A leucine wedged in sequence between an arginine and a glutamate marked one end of the site, close to the N terminus of a LysR family transcriptional regulator from Pseudomonadota. Nearby ran a helix rich in alanine, with valine, leucine, histidine and glutamate side chains along its length.

The target sequence was: MERLEDLAFFAEVVERGGFAAAARALGLGRSKLSRRIAELEQRLGVRLLQRNTRRVSLTPAGERVYEHARVLAHAAREALNVASELNGQPRGSLRIACSSTFAAHALVPILAPFCKKHPCLRVAIIASDQLTDLILERIDLAFRVSSAGLDDSSLVMRPVSSLPIVLAAHPDLIARTGPLSAPDQLEALAFITLGTHTVPKTLTFSTPDGQHASINCTPSFVCNNMSVLQSAVASGLGAAMLPRYLCEDAIAAGTLVDVLASDSGWMPAPSSVHALMPARQGISLTTRTFLEYSTPLLQQLLSGKR

The starting design, a helical minibinder of 73 residues, was: PTQEEKEKAYRLSLYFILKSFDKAEEKGDKKGMKKSIEKMKELLEEVKKDPNSKIYEHVKDFLELMENIYKKS

A model of the two together, with the target as the first chain:
Amino acid sequence: MERLEDLAFFAEVVERGGFAAAARALGLGRSKLSRRIAELEQRLGVRLLQRNTRRVSLTPAGERVYEHARVLAHAAREALNVASELNGQPRGSLRIACSSTFAAHALVPILAPFCKKHPCLRVAIIASDQLTDLILERIDLAFRVSSAGLDDSSLVMRPVSSLPIVLAAHPDLIARTGPLSAPDQLEALAFITLGTHTVPKTLTFSTPDGQHASINCTPSFVCNNMSVLQSAVASGLGAAMLPRYLCEDAIAAGTLVDVLASDSGWMPAPSSVHALMPARQGISLTTRTFLEYSTPLLQQLLSGKR
Amino acid sequence: PTQEEKEKAYRLSLYFILKSFDKAEEKGDKKGMKKSIEKMKELLEEVKKDPNSKIYEHVKDFLELMENIYKKS
């Protein structure tokens, strides 16, 4: 018990960058923490920390011990999570990263019932349209459109849902021509999209009977935020590939239109949503419980299966 | 099982073997210490057979630490 606890204390001192910060995080006196680390050094027969620095500085032995102490601290947290699973109550904090639009329109609507069911849980959403480093930002779970990063062995990736796409525009954009009967007719329309540069994009389409088409379009407008793109579409700037769940009410109301004729059979290729988790931290009870809860609800919300 | 589920099982085994070793050392139970060393050797061989595992070097180094402590006892 004490030796494992002392290794966890050592890992905390290193991760927090000092005794003062680690003592605050552990709820311990600074002198008690320092004594416990000195006792650990004595039992191991090696110095882990340099004596003469104002900052935490590891000895070579300390670097090696820290690599193992981190693994052991992770395993200890996993053992405690097994005990929590037997009690059946998610606890602590859950930090979720995703895009702002996904957070506002998909994640938050399903989160309120979950939080009511688990009153000891605290949730944080890091809503950003930029990549988030899961380890540095202490993210337990990220939702992303795309499977980019599948080769990163430090991440666990799980499919969550298909993401149906609609090629949407203001009605005025197709008022003269009517809806398009085939994807290649899109070249006559202003195309707008997510991005940082106006470079050619390959757009892919399919029919239910397995036909495929690819169209190269240069956007006349780009932005790096989905809400800005939705506003641009609603203002008549061009046609954009939008997730269906974000525009289906506007299409039903007639304030947006699907530019592909409904009887053409053509649809944009769907995208997909994946859940990403740090592999080194393992998957906590809280994260697993939320994934099990949220996945079917997200499938209904995003794919329109209800 | 997924690779992550295997890694979790390896980490849990590592943790409980070390916890048992620490308990035995604290009591001066040399037979218990040796038994825990043997279990760690079994874990090392299991992990060695898994080419996608990332815990092999950690298990190996903990085993060396346990053996050094045992020799001193």

All structures and outcomes described here were computed, and none was measured in an experiment. Each design was an edited copy of the running best, initially the starting binder, which could not be placed reliably on the target.

The first design carried K8F+F16Y+H58P, on the binder's first and third helices, where the original residues had no assignable contacts. It ranked lower than the start. Its placement was also uncertain, so no contact explained the result.

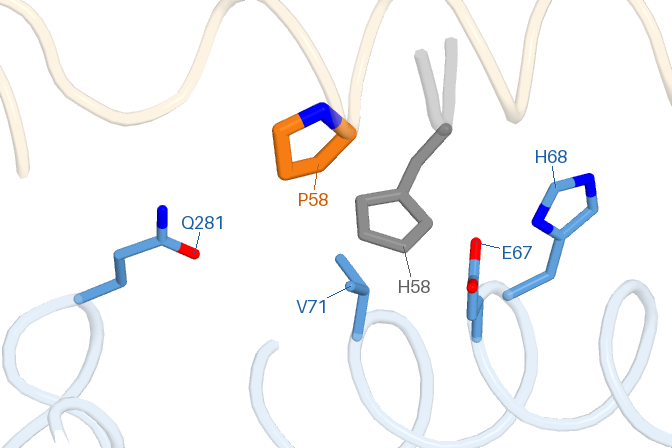
H58P near target Glu67, His68 and Val71, with the old side chain in gray, the new one in orange and target residues in blue. These views use one predicted model apiece and draw its polar contacts as dashes; the text follows the consensus of the predictions, so the two can differ.

In the second design, E4A+E57D+F62Y removed one acid, shortened another and added a hydroxyl to a ring, all without known target partners. It ranked worse, and still lacked a dependable binding mode from which to infer a cause.

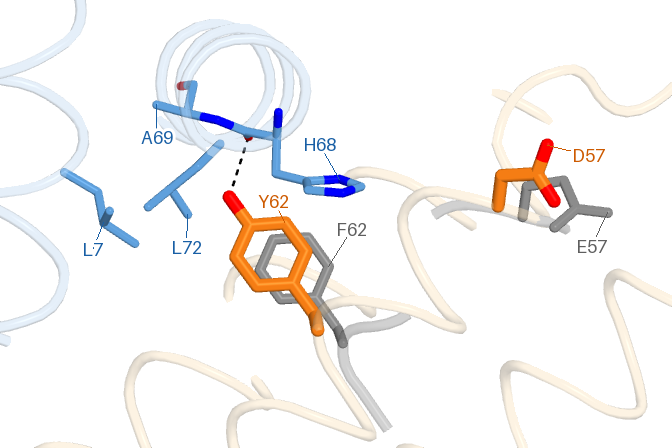
F62Y and E57D with target Leu7, His68, Ala69 and Leu72.

The third design, E4K+R11K+E25Y, altered charged residues of the first helix whose contacts were likewise undefined. It ranked lower, and its position on the target remained unresolved.

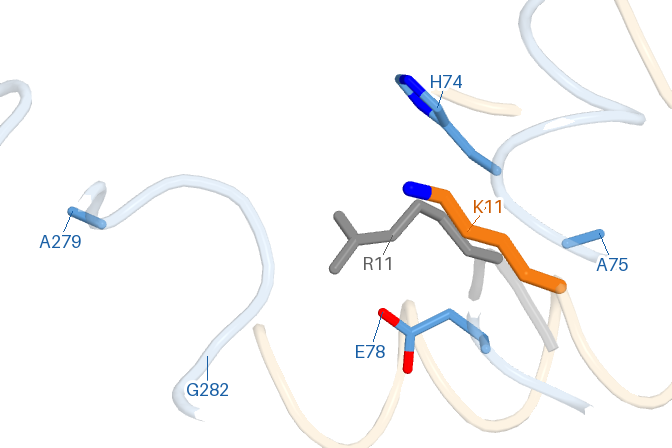
R11K beside target His74, Ala75 and Glu78.

The fourth design applied E42A+H58P+D61F to the start, replacing polar residues with no established partners. It ranked far better and became the running best. The binder now had a defined position, with its Pro58 against target Val71 and its Phe61 against target Val65 and His68, while its Ala42 made no consistent contact. Exchanging an acid for an aromatic ring plausibly suited this largely nonpolar patch. No edit was isolated, however, and H58P had also appeared in the lower-ranking first design.

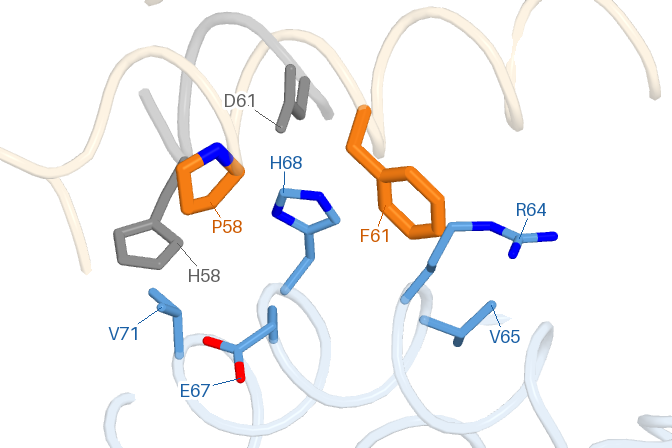
H58P and D61F with target Val65, His68 and Val71.

The fifth design introduced K8A+R11Y+K19R. Binder Arg11 had lain along target Val71, His74 and Ala75 and formed a salt bridge with Glu78, while binder Lys8 and Lys19 had grazed target Glu78 and Glu5, respectively. Predicted binding was far weaker. The tyrosine preserved the packing but not the salt bridge, a likely cost despite a new ion pair between binder Asp22 and target Arg43.

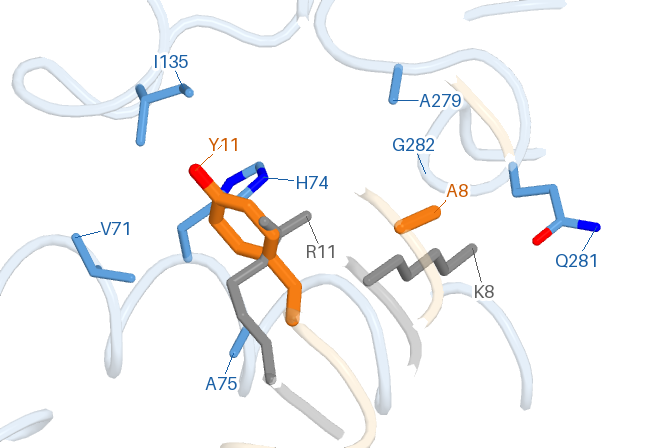
R11Y and K8A near target Val71, His74 and Ala75.

In the sixth design, L14F+L18V+E25S replaced a leucine that brushed target Val71, another resting on target Leu4 and Leu72, and a glutamate paired with target Arg43. It ranked higher, and these edits were carried forward. Binder Phe14 lay against target Val71 and Leu72, the valine kept its predecessor's partners, and the serine gave up the salt bridge. Binder Pro58 and Phe62 gained target His68 and Ala69, respectively, although binder Arg11 lost target Val71 and binder Tyr15 lost its hydrogen bond to target Glu5. Fuller nonpolar packing may have outweighed these losses.

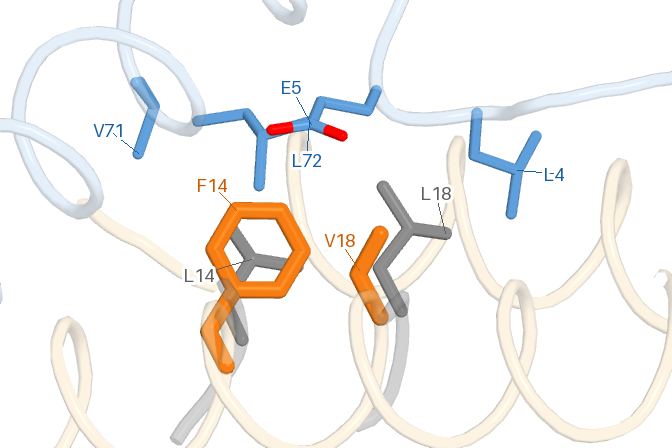
L18V and L14F with target Leu4, Val71 and Leu72.

The seventh design was R11H+E57S+F61L. Binder Arg11 had paired with target Glu78, binder Glu57 had skimmed target His68, and binder Phe61 had covered target Val65 and His68. It ranked far worse and could no longer be placed with confidence. Losing both the salt bridge and the aromatic ring may have left each contacting helix less well anchored.

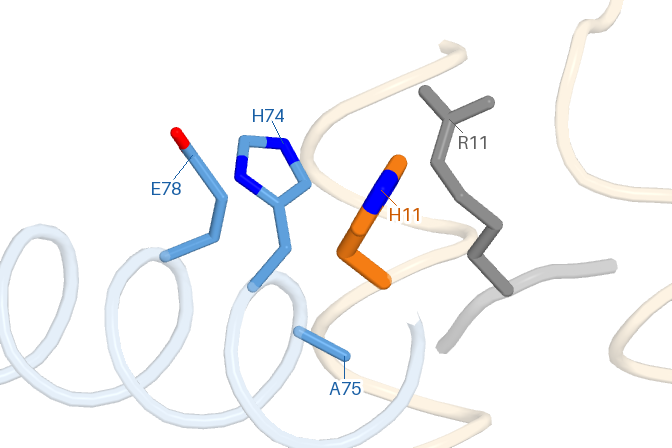
R11H beside target His74, Ala75 and Glu78.

The eighth design, R11Q+F16S+F21W, changed the same arginine and the phenylalanines lying on target Ala79 and Leu4. It ranked lower. The glutamine met target Ala75 and hydrogen-bonded to the backbone of Arg280, the serine had no stable partner, and the tryptophan stayed on target Leu4. New contacts apparently did not repay the lost charge pair and nonpolar cover.

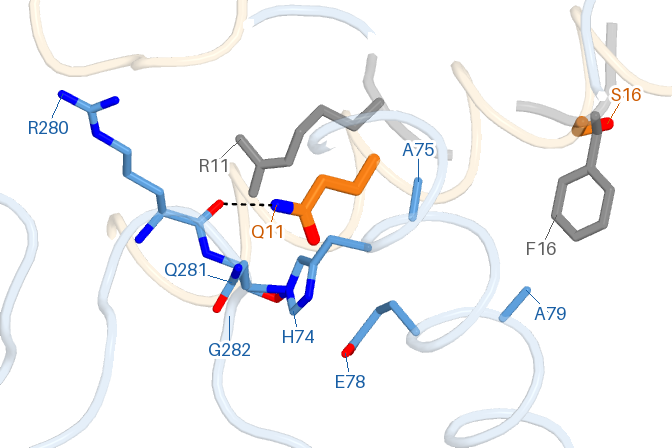
R11Q and F16S with target Ala75, Glu78, Ala79 and Arg280.

The ninth design carried V18A+D22E+I69M. Binder Val18 had contacted target Leu4 and Leu72, binder Asp22 had hydrogen-bonded to the backbone of target Leu4 and Glu5, and binder Ile69 had met target Glu2 and Leu4. It was predicted to bind far more weakly. The methionine kept its predecessor's partners, but the alanine scarcely reached the leucines and the glutamate lost the backbone bond to target Leu4. Aspartate's shorter reach probably better suited the exposed backbone amides at the start of the target helix.

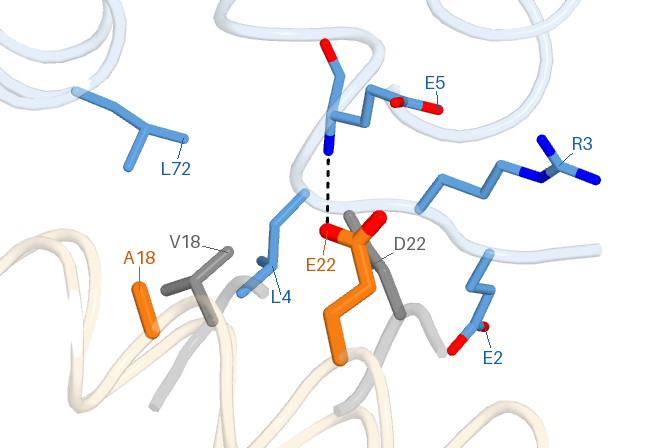
D22E and V18A near target Arg3, Leu4, Glu5 and Leu72.

In the tenth design, R11Q+S25R+L65Q replaced the arginine paired with target Glu78, a serine just reaching target Glu2, and a leucine set against target Leu4. It ranked worse. Binder Arg25 gained a salt bridge and a backbone hydrogen bond with target Glu2, but the bridge to Glu78 disappeared and binder Gln65 only grazed target Leu4 and Leu44. The peripheral gain seemed insufficient compensation.

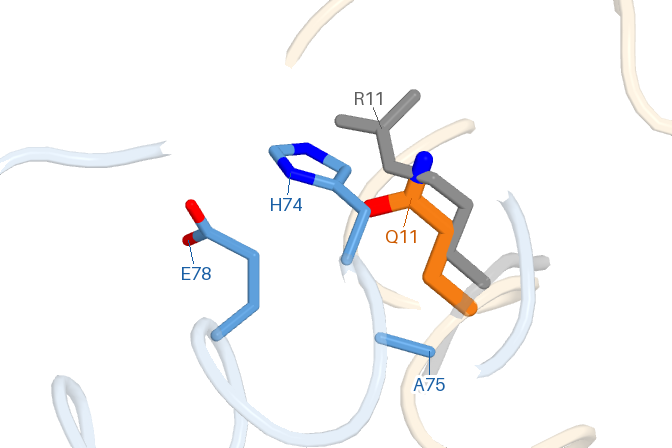
R11Q with target His74, Ala75 and Glu78.

The eleventh design, F14W+E26Y+I69F, enlarged the side chains that had touched target Val71 and Leu72, target Met1, and target Glu2 and Leu4, respectively. It ranked far lower. The tryptophan added target Ala75, the tyrosine kept Met1, and the phenylalanine reached Arg43 and Leu44. Meanwhile, binder Val18, Pro58 and Phe62 lost target Leu72, His68 and Ala69, respectively, suggesting that the extra bulk disturbed the surrounding fit.

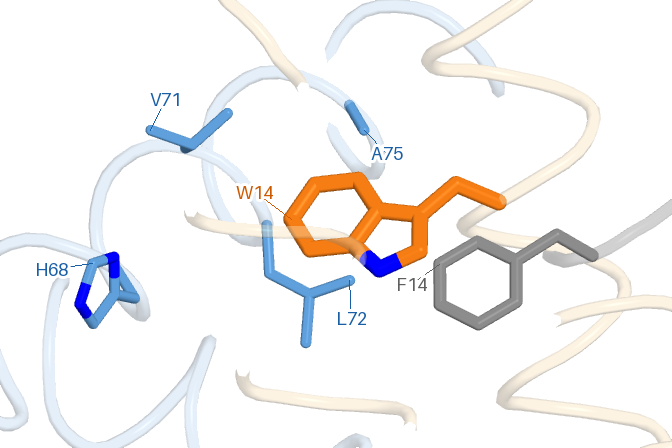
F14W among target His68, Val71, Leu72 and Ala75.

The twelfth design introduced R11V+P58S+F61E. The arginine had engaged target His74 and Glu78, the proline His68 and Val71, and the phenylalanine Val65 and His68. Predicted binding weakened greatly. Binder Ser58 hydrogen-bonded to target His68, but the valine could form no salt bridge and binder Glu61 lacked the contact with target Val65. Polar side chains were probably a poor match for this patch.

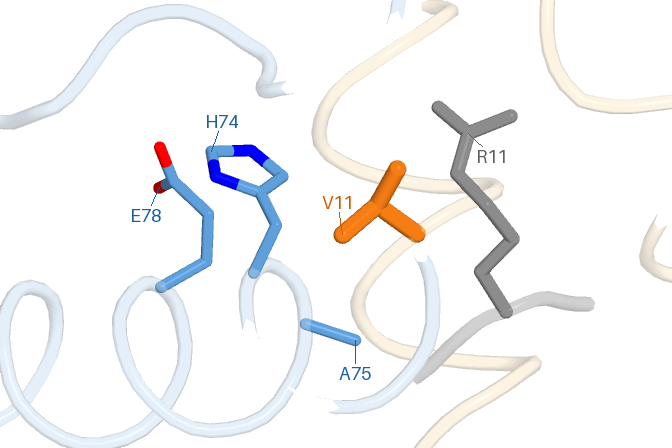
R11V beside target His74, Ala75 and Glu78.

The thirteenth design was E26D+F61I+F62N. Binder Glu26 had touched target Met1, binder Phe61 had covered target Val65 and His68, and binder Phe62 had nestled among target Leu4, Leu7, His68, Ala69 and Leu72. It ranked far worse, with no reliable placement. A small polar asparagine was unlikely to replace a ring spanning both target helices, although the other edits may have contributed.

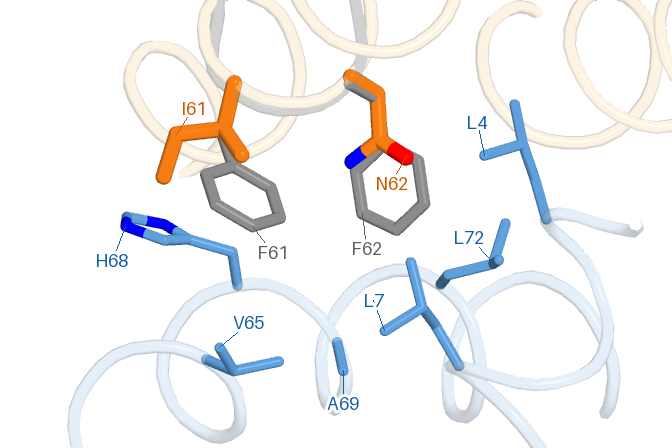
F62N and F61I laid onto the earlier design's pose, with target Leu4, Leu7, Val65, His68 and Leu72.

In the fourteenth design, R11Q+L12H+S25W replaced the arginine bridging to target Glu78, a leucine against target Glu78 and Ala79, and the serine near target Glu2. It ranked far lower. The tryptophan spread over target Glu2, Arg3 and Arg43, but binder Gln11 and His12 made only glancing contacts. Loosening adjacent residues at that end of the interface may explain the large drop.

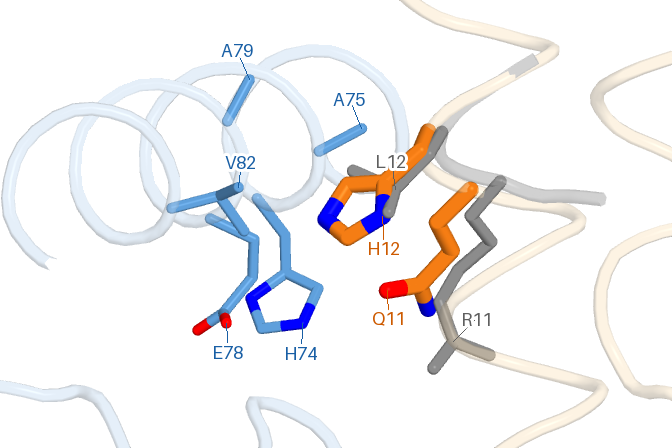
R11Q and L12H with target His74, Glu78, Ala79 and Val82.

The fifteenth design carried L12V+I55G+F61Q. The leucine had rested on target Glu78 and Ala79, the isoleucine on Val71, and the phenylalanine on Val65 and His68. It was predicted to bind far more weakly. The valine retained only target Ala79, the glycine made no lasting contact, and the glutamine hydrogen-bonded to target His68 but missed Val65. An added hydrogen bond again seemed a poor exchange for nonpolar surface.

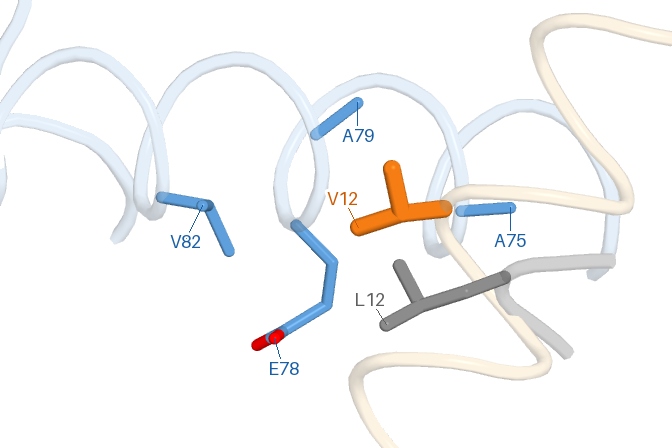
L12V near target Ala75, Glu78 and Ala79.

The sixteenth design introduced Y15L+E57N+F62V. Binder Tyr15 had stretched across target Ala75, Ala76 and Ala79, binder Glu57 had brushed target His68, and binder Phe62 had occupied the leucine-lined hollow. It ranked worse. The asparagine changed little, but binder Leu15 lost target Ala79 and binder Val62 only skimmed target Leu4, Leu7 and Leu72. The smaller side chains probably left both surfaces incompletely covered.

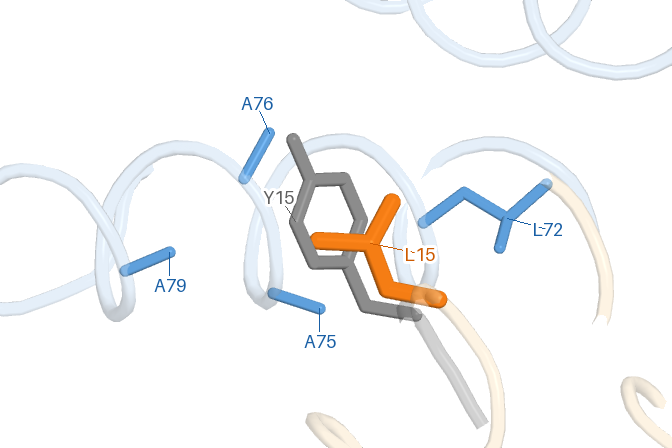
Y15L with target Leu72, Ala75, Ala76 and Ala79.

The sixth design was the best overall. It combined E42A+H58P+D61F with L14F+L18V+E25S, ranked far better than the start and had a confidently predicted interface.

Its sequence was: PTQEEKEKAYRLSFYFIVKSFDKASEKGDKKGMKKSIEKMKALLEEVKKDPNSKIYEPVKFFLELMENIYKKS

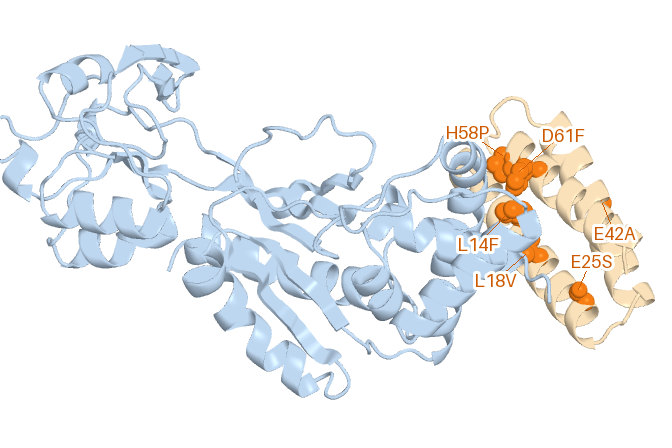
The whole final complex, with the target in pale blue, the binder in pale orange and side chains that differ from the start as orange spheres.

The predictions favored a closely fitted nonpolar face built from the binder's first and third helices, although the grouped edits left each positional preference an inference. At its center, binder Phe62 bridged the target helices, while binder Val18, Phe21, Leu65, Met66 and Ile69 surrounded target Leu4. Binder Phe14, Ile55 and Pro58 enclosed target Val71, and an aromatic ring at binder position 61 covered target Val65 and His68. The large side chains of binder Leu12, Tyr15 and Phe16 complemented the target's small alanines. Polar anchors flanked this face, with binder Arg11 pairing with target Glu78 and binder Asp22 holding the backbone of target Leu4 and Glu5.

The predictions disfavored designs that replaced these anchors, put smaller or polar residues at binder positions 61 and 62, or added bulk at binder positions 14, 26 and 69 together. They favored preserving the fit of the nonpolar center over trading it for extra hydrogen bonds or contacts at the rim.